# Fitting a nanobody to the helical face of a bAvd-like protein

The surface this nanobody covers is mostly helical. On the target, a bAvd-like domain-containing protein, a proline, a leucine and a tryptophan form a nonpolar patch, bordered by hydroxyl groups, charged side chains and a loop near the start of the chain.

Target sequence: MEGKQDELFTGPTLQKIEDMMEYAYPVLQQFPKSEKFAMAADIKLVMDVMLEKAVEAQKKYFKKTTLQELDIANTKLQHYLRVAFRLRFVSMHKYEVWSKQLVEIGKLLGSWLNTVKANSKT

Starting nanobody: EVQLLESGGGEVQPGGSLRLSCAASGFTFSDYNMSWYRQAPGKQREWVSVILTSGSTVYAESVKGRFTISRDNAKNTLYLQMSSLRAEDTAVYYCAKGRGPGDLIPGYWGQGTLVTVKP

Here is the predicted structure of the unmutated complex.
């Protein structure tokens, strides 16, 4: 018998987002105390949107808009991280590690979006 | 008919290396993202790595730096080079094909190949 689909709770996109969040939270704790309820909080909200949209994309049949919103959130987070680096809230090493994870998520999203754009009527 | 046949599993000491292969047939191999999953006894199947049609590779953090996914489109074969193996890598390893081109959700699975890392 050919293998059948097994939609694990954590596919590659959701897994990478969770792994990214596990890295990000300790880094955010290193932000200036004044940013706890400002940029650090705003970044956490973007990560929450990414998690939400990844879960939605795994459960929904029609997911083009959900994946687009996820891709936008991922891009927004990349820009926040670049600003945080320029403001010296995050070290060069931590910026490079965190940025690479976001780029990897973007590659997965790009691949997934190509599927829905090429074949989707909605 | 889509067929995926894994091979290359076996017993290995901690720190050792293995190379897994997955022979694919029944579809245009180069059009699909291909991935490896693994399942340890009593645990859920977990994603290990994916190689995209673009050639880009993405890894679970637990294997990053130790495992390398690759493909040979001329031979319709997917590979997983595993190094610095640990006891927690013990699992049945599965080759997976996406449901459609560009899709990351598995639609087809192989029968699996067992990797045992002896304590």

Structures and outcomes here are computed, not measured: each verdict on binding is a prediction drawn from a modelled interface. Numbering runs sequentially along each chain and follows no antibody scheme. In each round, a script mutates the best design so far, called the parent.

At the start, the binder's Trp47 rests on the target's Pro12, Gln15 and Lys16. Binder Glu61 and Lys64 form salt bridges with target Lys16 and Glu104, respectively, while the backbone of the binder's CDR3 loop hydrogen-bonds to target Ser111 and Thr115.

## CDR3 and the nonpolar patch

Round 1. Is there any binding penalty from L104M?

Result: None; the prediction is a gain. Like the leucine it replaces, Met104 in CDR3 lies against the target's Pro12, Leu108 and Trp112. Flexible methionine may settle into this patch more comfortably, though the unchanged partners leave the reason open. L104M carries forward.

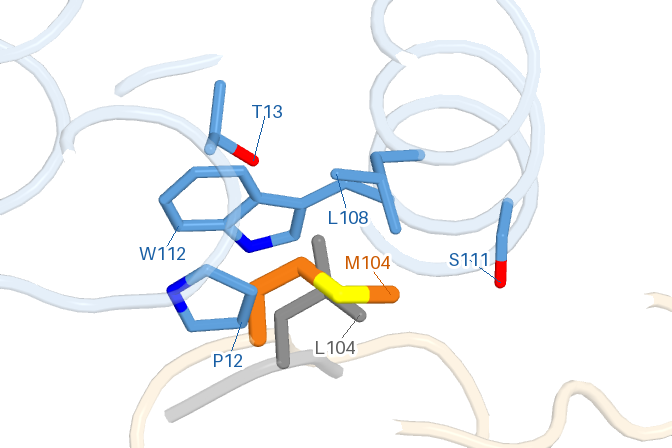
L104M beside target Pro12, Leu108 and Trp112, with the old side chain in gray, the new one in orange and target residues in blue. Throughout, dashed lines are the polar contacts of just the one model drawn; the text counts only contacts that most of the models share.

Round 2. How does binding shift, if at all, with G100A and M104D?

Result: Predicted binding shifts upward. Binder Asp104 gives up target Leu108 but keeps Pro12 and Trp112, and it adds hydrogen bonds to the backbone and side chain of target Thr13. A carboxylate can accept such bonds far better than methionine, which plausibly suits this polar edge of the patch.

Nearby, binder Ala100 grazes target Thr115 and Asn119, where glycine has no lasting contact, and binder Asp103 loses a hydrogen bond to target Trp112. The mutations arrive together, so neither earns sole credit. Both join the parent.

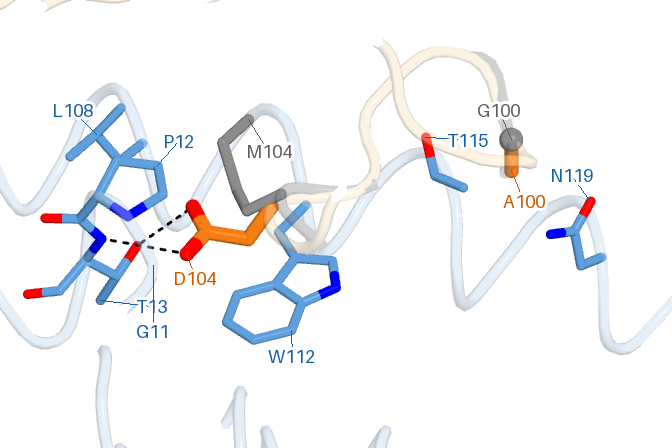
M104D and G100A, with target Pro12, Thr13, Trp112, Thr115 and Asn119.

## The rim of the interface

Round 3. Does the variant with T53S and G107Y outperform the parent?

Result: Yes, it is predicted to bind better. Position 53 in CDR2 has no persistent target contact as either threonine or serine. In CDR3, Tyr107 just brushes target Gln5, which glycine does not engage. Such thin contact does not explain the gain. Both mutations are kept.

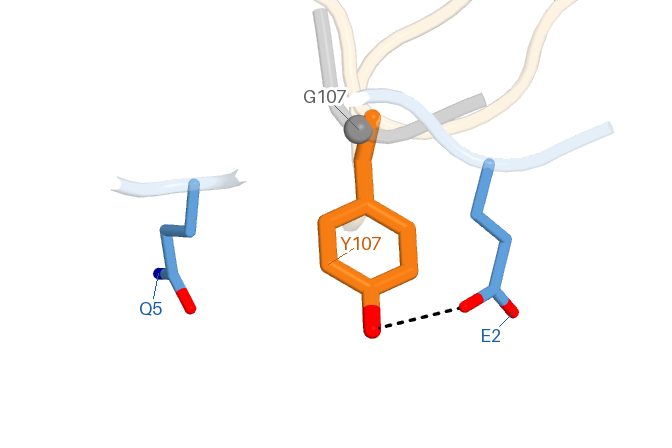
G107Y near target Glu2 and Gln5.

Round 4. What is the effect of A100L and Y108A on binding?

Result: Neutral, with predicted binding about the same. Binder Leu100 sits more fully against target Thr115 and Asn119 than alanine does, while binder position 108 makes no regular contact before or after. Extra hydrocarbon against polar side chains may be worth little. The parent stays.

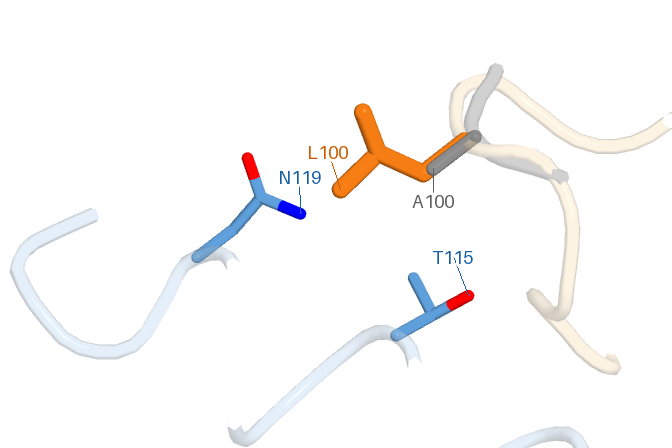
A100L beside target Thr115 and Asn119.

## Along the target's Ser111 helix

Round 5. Is this binder improved by L52W?

Result: It appears not; predicted binding worsens sharply. Leu52 in CDR2 lies against target Lys107 and Ser111. Tryptophan leaves Lys107, spreads over target Leu108, Ser111, Trp112 and Thr115, and hydrogen-bonds to Ser111.

Its neighbours change too. Binder Asn33 loses its own hydrogen bond to Ser111, and binder Val58 comes away from target Lys16 and Glu104. Despite new contacts elsewhere, including binder Val50 on target Pro12, the large ring seems to disturb more than it adds. L52W is dropped.

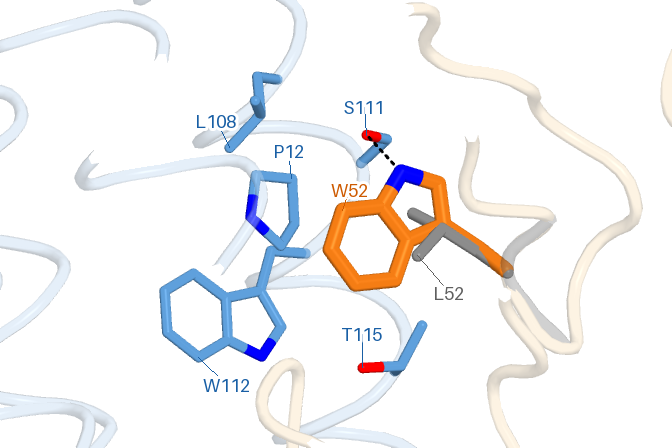
L52W with target Leu108, Ser111, Trp112 and Thr115, the parent overlaid on the new pose.

Round 6. Does G102V carry any binding penalty?

Result: Yes, a large predicted penalty. The backbone of Gly102 in CDR3 hydrogen-bonds to target Thr115. Valine touches that threonine but loses the bond. Glycine needs little room and allows backbone angles that other residues resist, and either trait could help the loop lie close to the helix. The parent keeps Gly102.

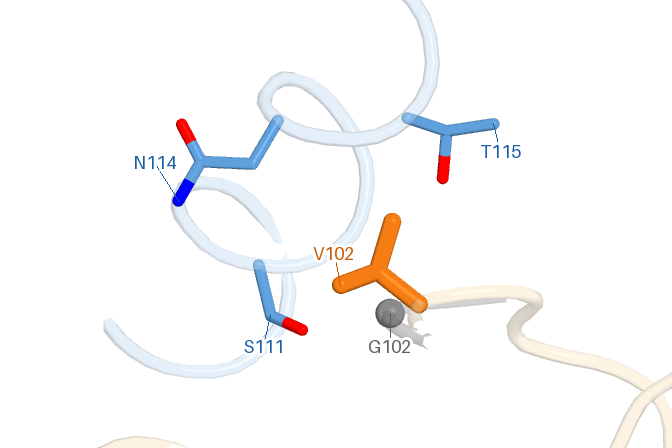
G102V beside target Ser111, Asn114 and Thr115.

## Around target Thr13, and across to CDR2

Round 7. Does the variant with V58Q and D104L outperform the parent?

Result: No, it is predicted to bind far more weakly. Binder Leu104 regains target Leu108 but forfeits the hydrogen bonds to Thr13. In CDR2, Gln58 keeps valine's contacts with target Lys16, Glu104 and Leu108, and adds a hydrogen bond to that glutamate's backbone.

Meanwhile, the salt bridges from binder Glu61 and Lys64 disappear, and binder Leu52 leaves target Lys107. The lost polar pairings are a likely cost, though the blame cannot be divided between the mutations. Neither is kept.

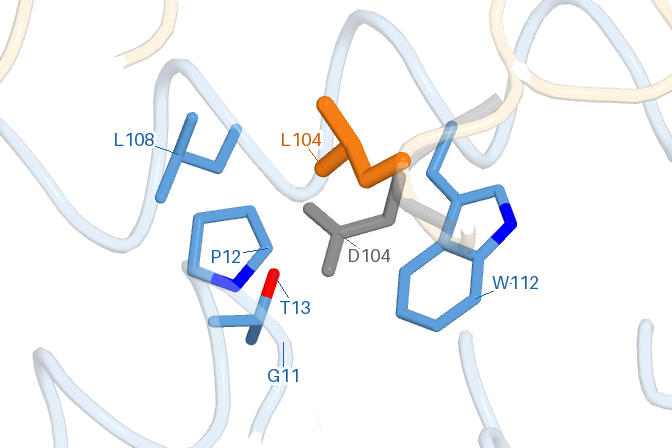
D104L with target Pro12, Thr13, Leu108 and Trp112.

Round 8. Which way, if any, does binding move with D103Q and D104I?

Result: Steeply downward, in the prediction. In the parent, Asp103 only skims target Trp112 and Thr115, while Asp104 bonds to target Thr13. Isoleucine's side chain cannot make those bonds, but the variant has no reliable placement on the target, so its contacts are unknown. The parent stands.

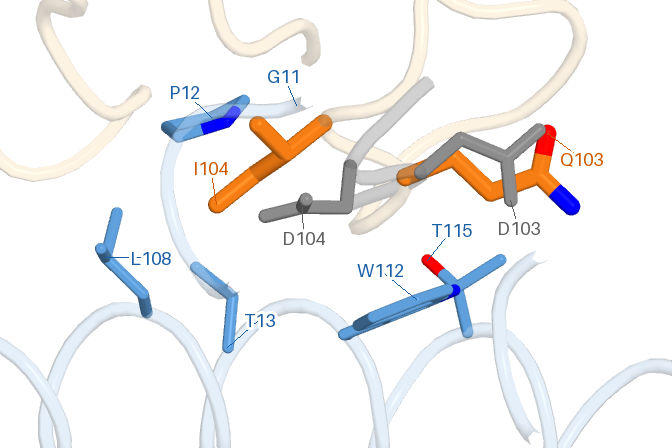
D104I and D103Q overlaid on the parent's pose, near target Thr13, Trp112 and Thr115.

Round 9. How would you characterise the effect of L52E and D104H?

Result: Unfavourable, with predicted binding suffering greatly. Glutamate puts a charge where binder Leu52 meets target Lys107 and Ser111, and histidine replaces the carboxylate facing target Thr13. This variant's position is also too uncertain for its contacts to explain the result. It is set aside.

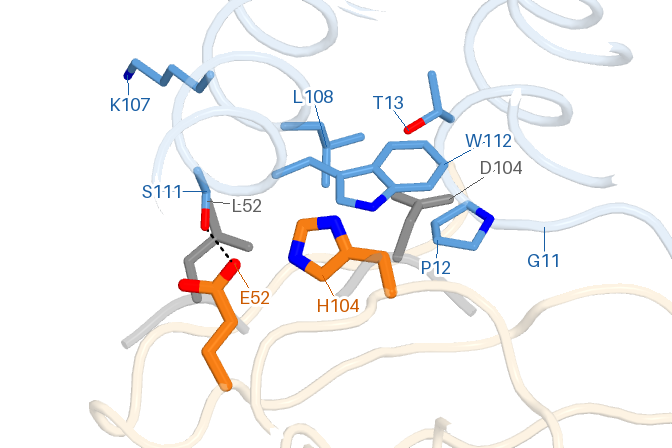
D104H and L52E, with target Pro12, Thr13, Lys107 and Ser111.

## CDR3 between the helices and the target's loop

Round 10. Do G102N and D104L improve this binder?

Result: It appears not; modelled binding is far worse. Binder Asn102 keeps a backbone hydrogen bond to target Thr115, adds another to Ser111 and touches Asn114. The backbones of binder Pro101 and Asp103 also bond to Thr115. However, binder Leu104 trades the Thr13 bonds for contact with target Leu108, and binder Leu52 loses target Lys107. More bonding along the helix apparently does not compensate. Both mutations are discarded.

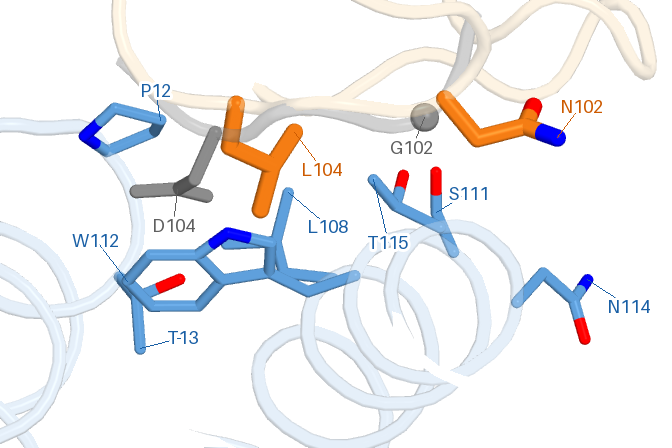
D104L and G102N, with target Thr13, Leu108, Ser111, Asn114 and Thr115.

Round 11. Is there a binding cost to I105S?

Result: None is predicted, and no bonus either. Ile105 in CDR3 leans on the target's Gln58, which the smaller serine hardly reaches. That contact therefore seems to contribute little. The parent is unchanged.

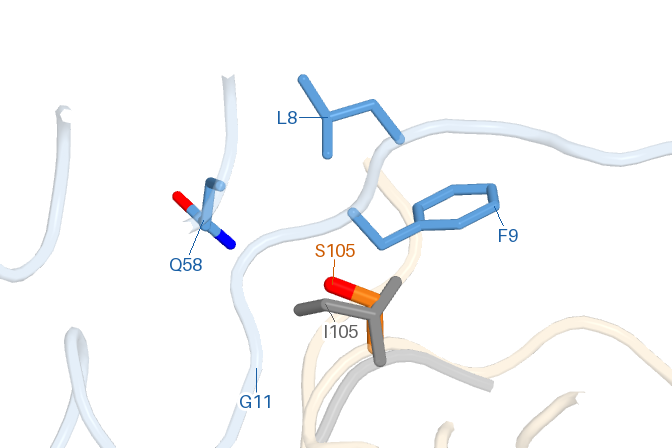
I105S near target Leu8, Phe9, Gly11 and Gln58.

Round 12. How does binding respond, if at all, to R99Q and D104F?

Result: Predicted binding falls a long way. Binder position 99 has no stable partner on the target as arginine or glutamine. Binder Phe104 covers target Pro12, Leu108, Ser111 and Trp112 but loses the bonds to Thr13. This suggests that broad coverage is a poor substitute for those bonds, although an indirect effect of R99Q remains possible. Neither carries forward.

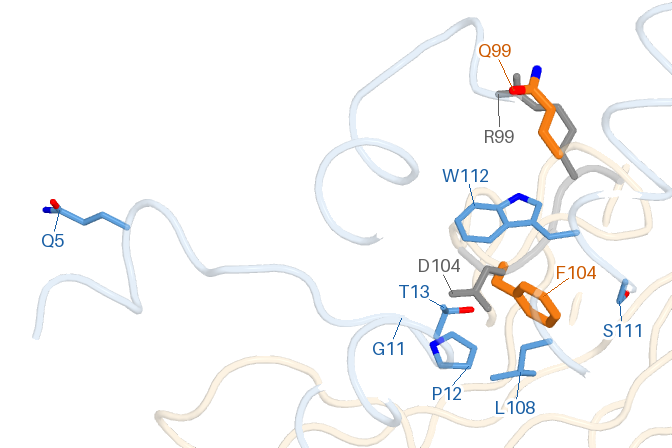
D104F and R99Q, with target Gln5, Pro12, Thr13, Leu108 and Trp112.

Round 13. Does the variant with P101E and Y107T outperform the parent?

Result: No, they are predicted to perform alike. Binder position 101 only grazes target Thr115 as either proline or glutamate, and binder Thr107 loses tyrosine's faint contact with target Gln5. Both side chains appear peripheral. The parent stays.

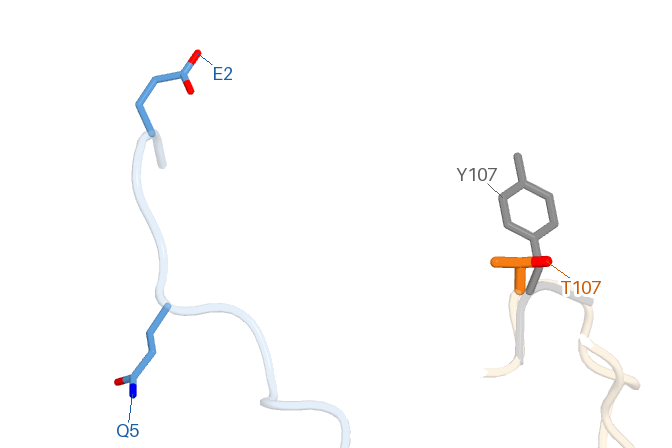
Y107T near target Glu2 and Gln5.

Round 14. What effect do G102A and D104S have on binding?

Result: A strongly unfavourable one, in the prediction. Binder Ala102 retains the backbone bond to target Thr115 and rests against Ser111 and Thr115. Binder Ser104 still meets target Pro12 and Trp112 but no longer bonds to Thr13. Serine may be too short to stand in for aspartate, or even a methyl group at 102 may strain the loop; this pair cannot separate the possibilities. Neither is retained.

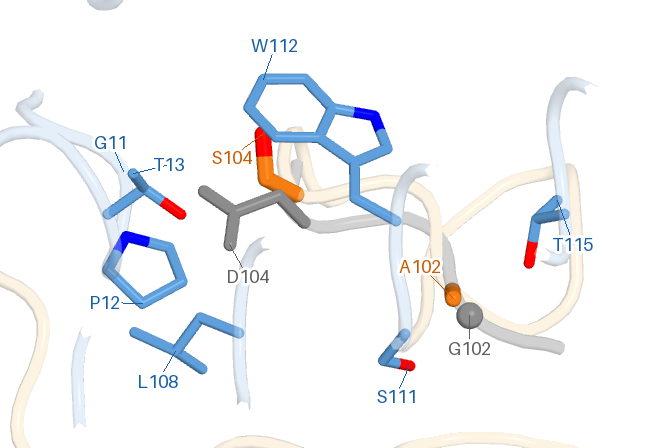
D104S and G102A, with target Pro12, Thr13, Ser111, Trp112 and Thr115.

## CDR2 and CDR3 around target Trp112

Round 15. Is the binder improved by L52Y and G102Y?

Result: It appears not; computed binding is much weaker. Binder Tyr52 keeps target Ser111 and swaps Lys107 for Trp112. Binder Tyr102 loses the backbone bond to target Thr115, bonds instead to target Trp112 and Tyr61, and reaches Lys63, Val116 and Asn119.

The whole binder shifts. It picks up contacts, such as a hydrogen bond from its Ser56 to target Ser111, but its Asn33 lets go of Ser111 and its Asp104 loses the bond to the Thr13 backbone. The added bulk probably forces a poorer fit. The parent is retained.

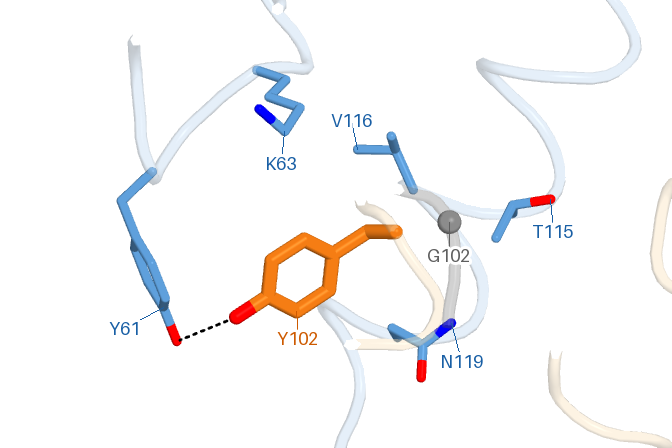
G102Y with target Tyr61, Lys63, Thr115, Val116 and Asn119, the parent overlaid on the new pose.

## The whole interface

The best design comes from round 3. It differs from the start by T53S, G100A, L104D and G107Y, is predicted to bind far better, and has a confidently modelled interface.

Final sequence: EVQLLESGGGEVQPGGSLRLSCAASGFTFSDYNMSWYRQAPGKQREWVSVILSSGSTVYAESVKGRFTISRDNAKNTLYLQMSSLRAEDTAVYYCAKGRAPGDDIPYYWGQGTLVTVKP

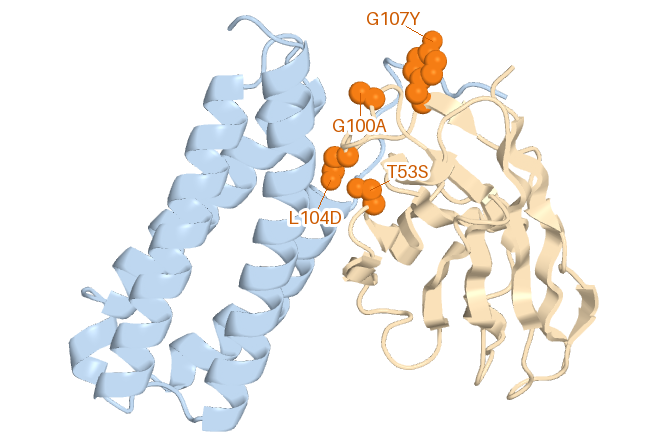
The final complex, with the target in pale blue, the binder in pale orange and side chains that differ from the start as orange spheres.

The predictions favour aspartate at binder position 104, where it touches target Pro12 and Trp112 while hydrogen-bonding to Thr13. Every variant replacing it fares far worse, although each also carries another mutation. They favour glycine at 102, with its backbone bonded to target Thr115, and a moderate-sized nonpolar residue, leucine, at 52. Valine at 102 or tryptophan at 52 is enough alone to cause a large predicted loss, so added bulk is best avoided at both.

Around these, the best model keeps binder Trp47 and Val58 against the target, binder Asn33 bonded to target Ser111, and binder Glu61 and Lys64 paired with opposite charges, though none is tested alone. Binder positions 100, 101, 105, 107 and 108 tolerate the changes tried on this design. Overall, the predictions favour preserving the polar pairings around the nonpolar patch over gaining contact at their expense.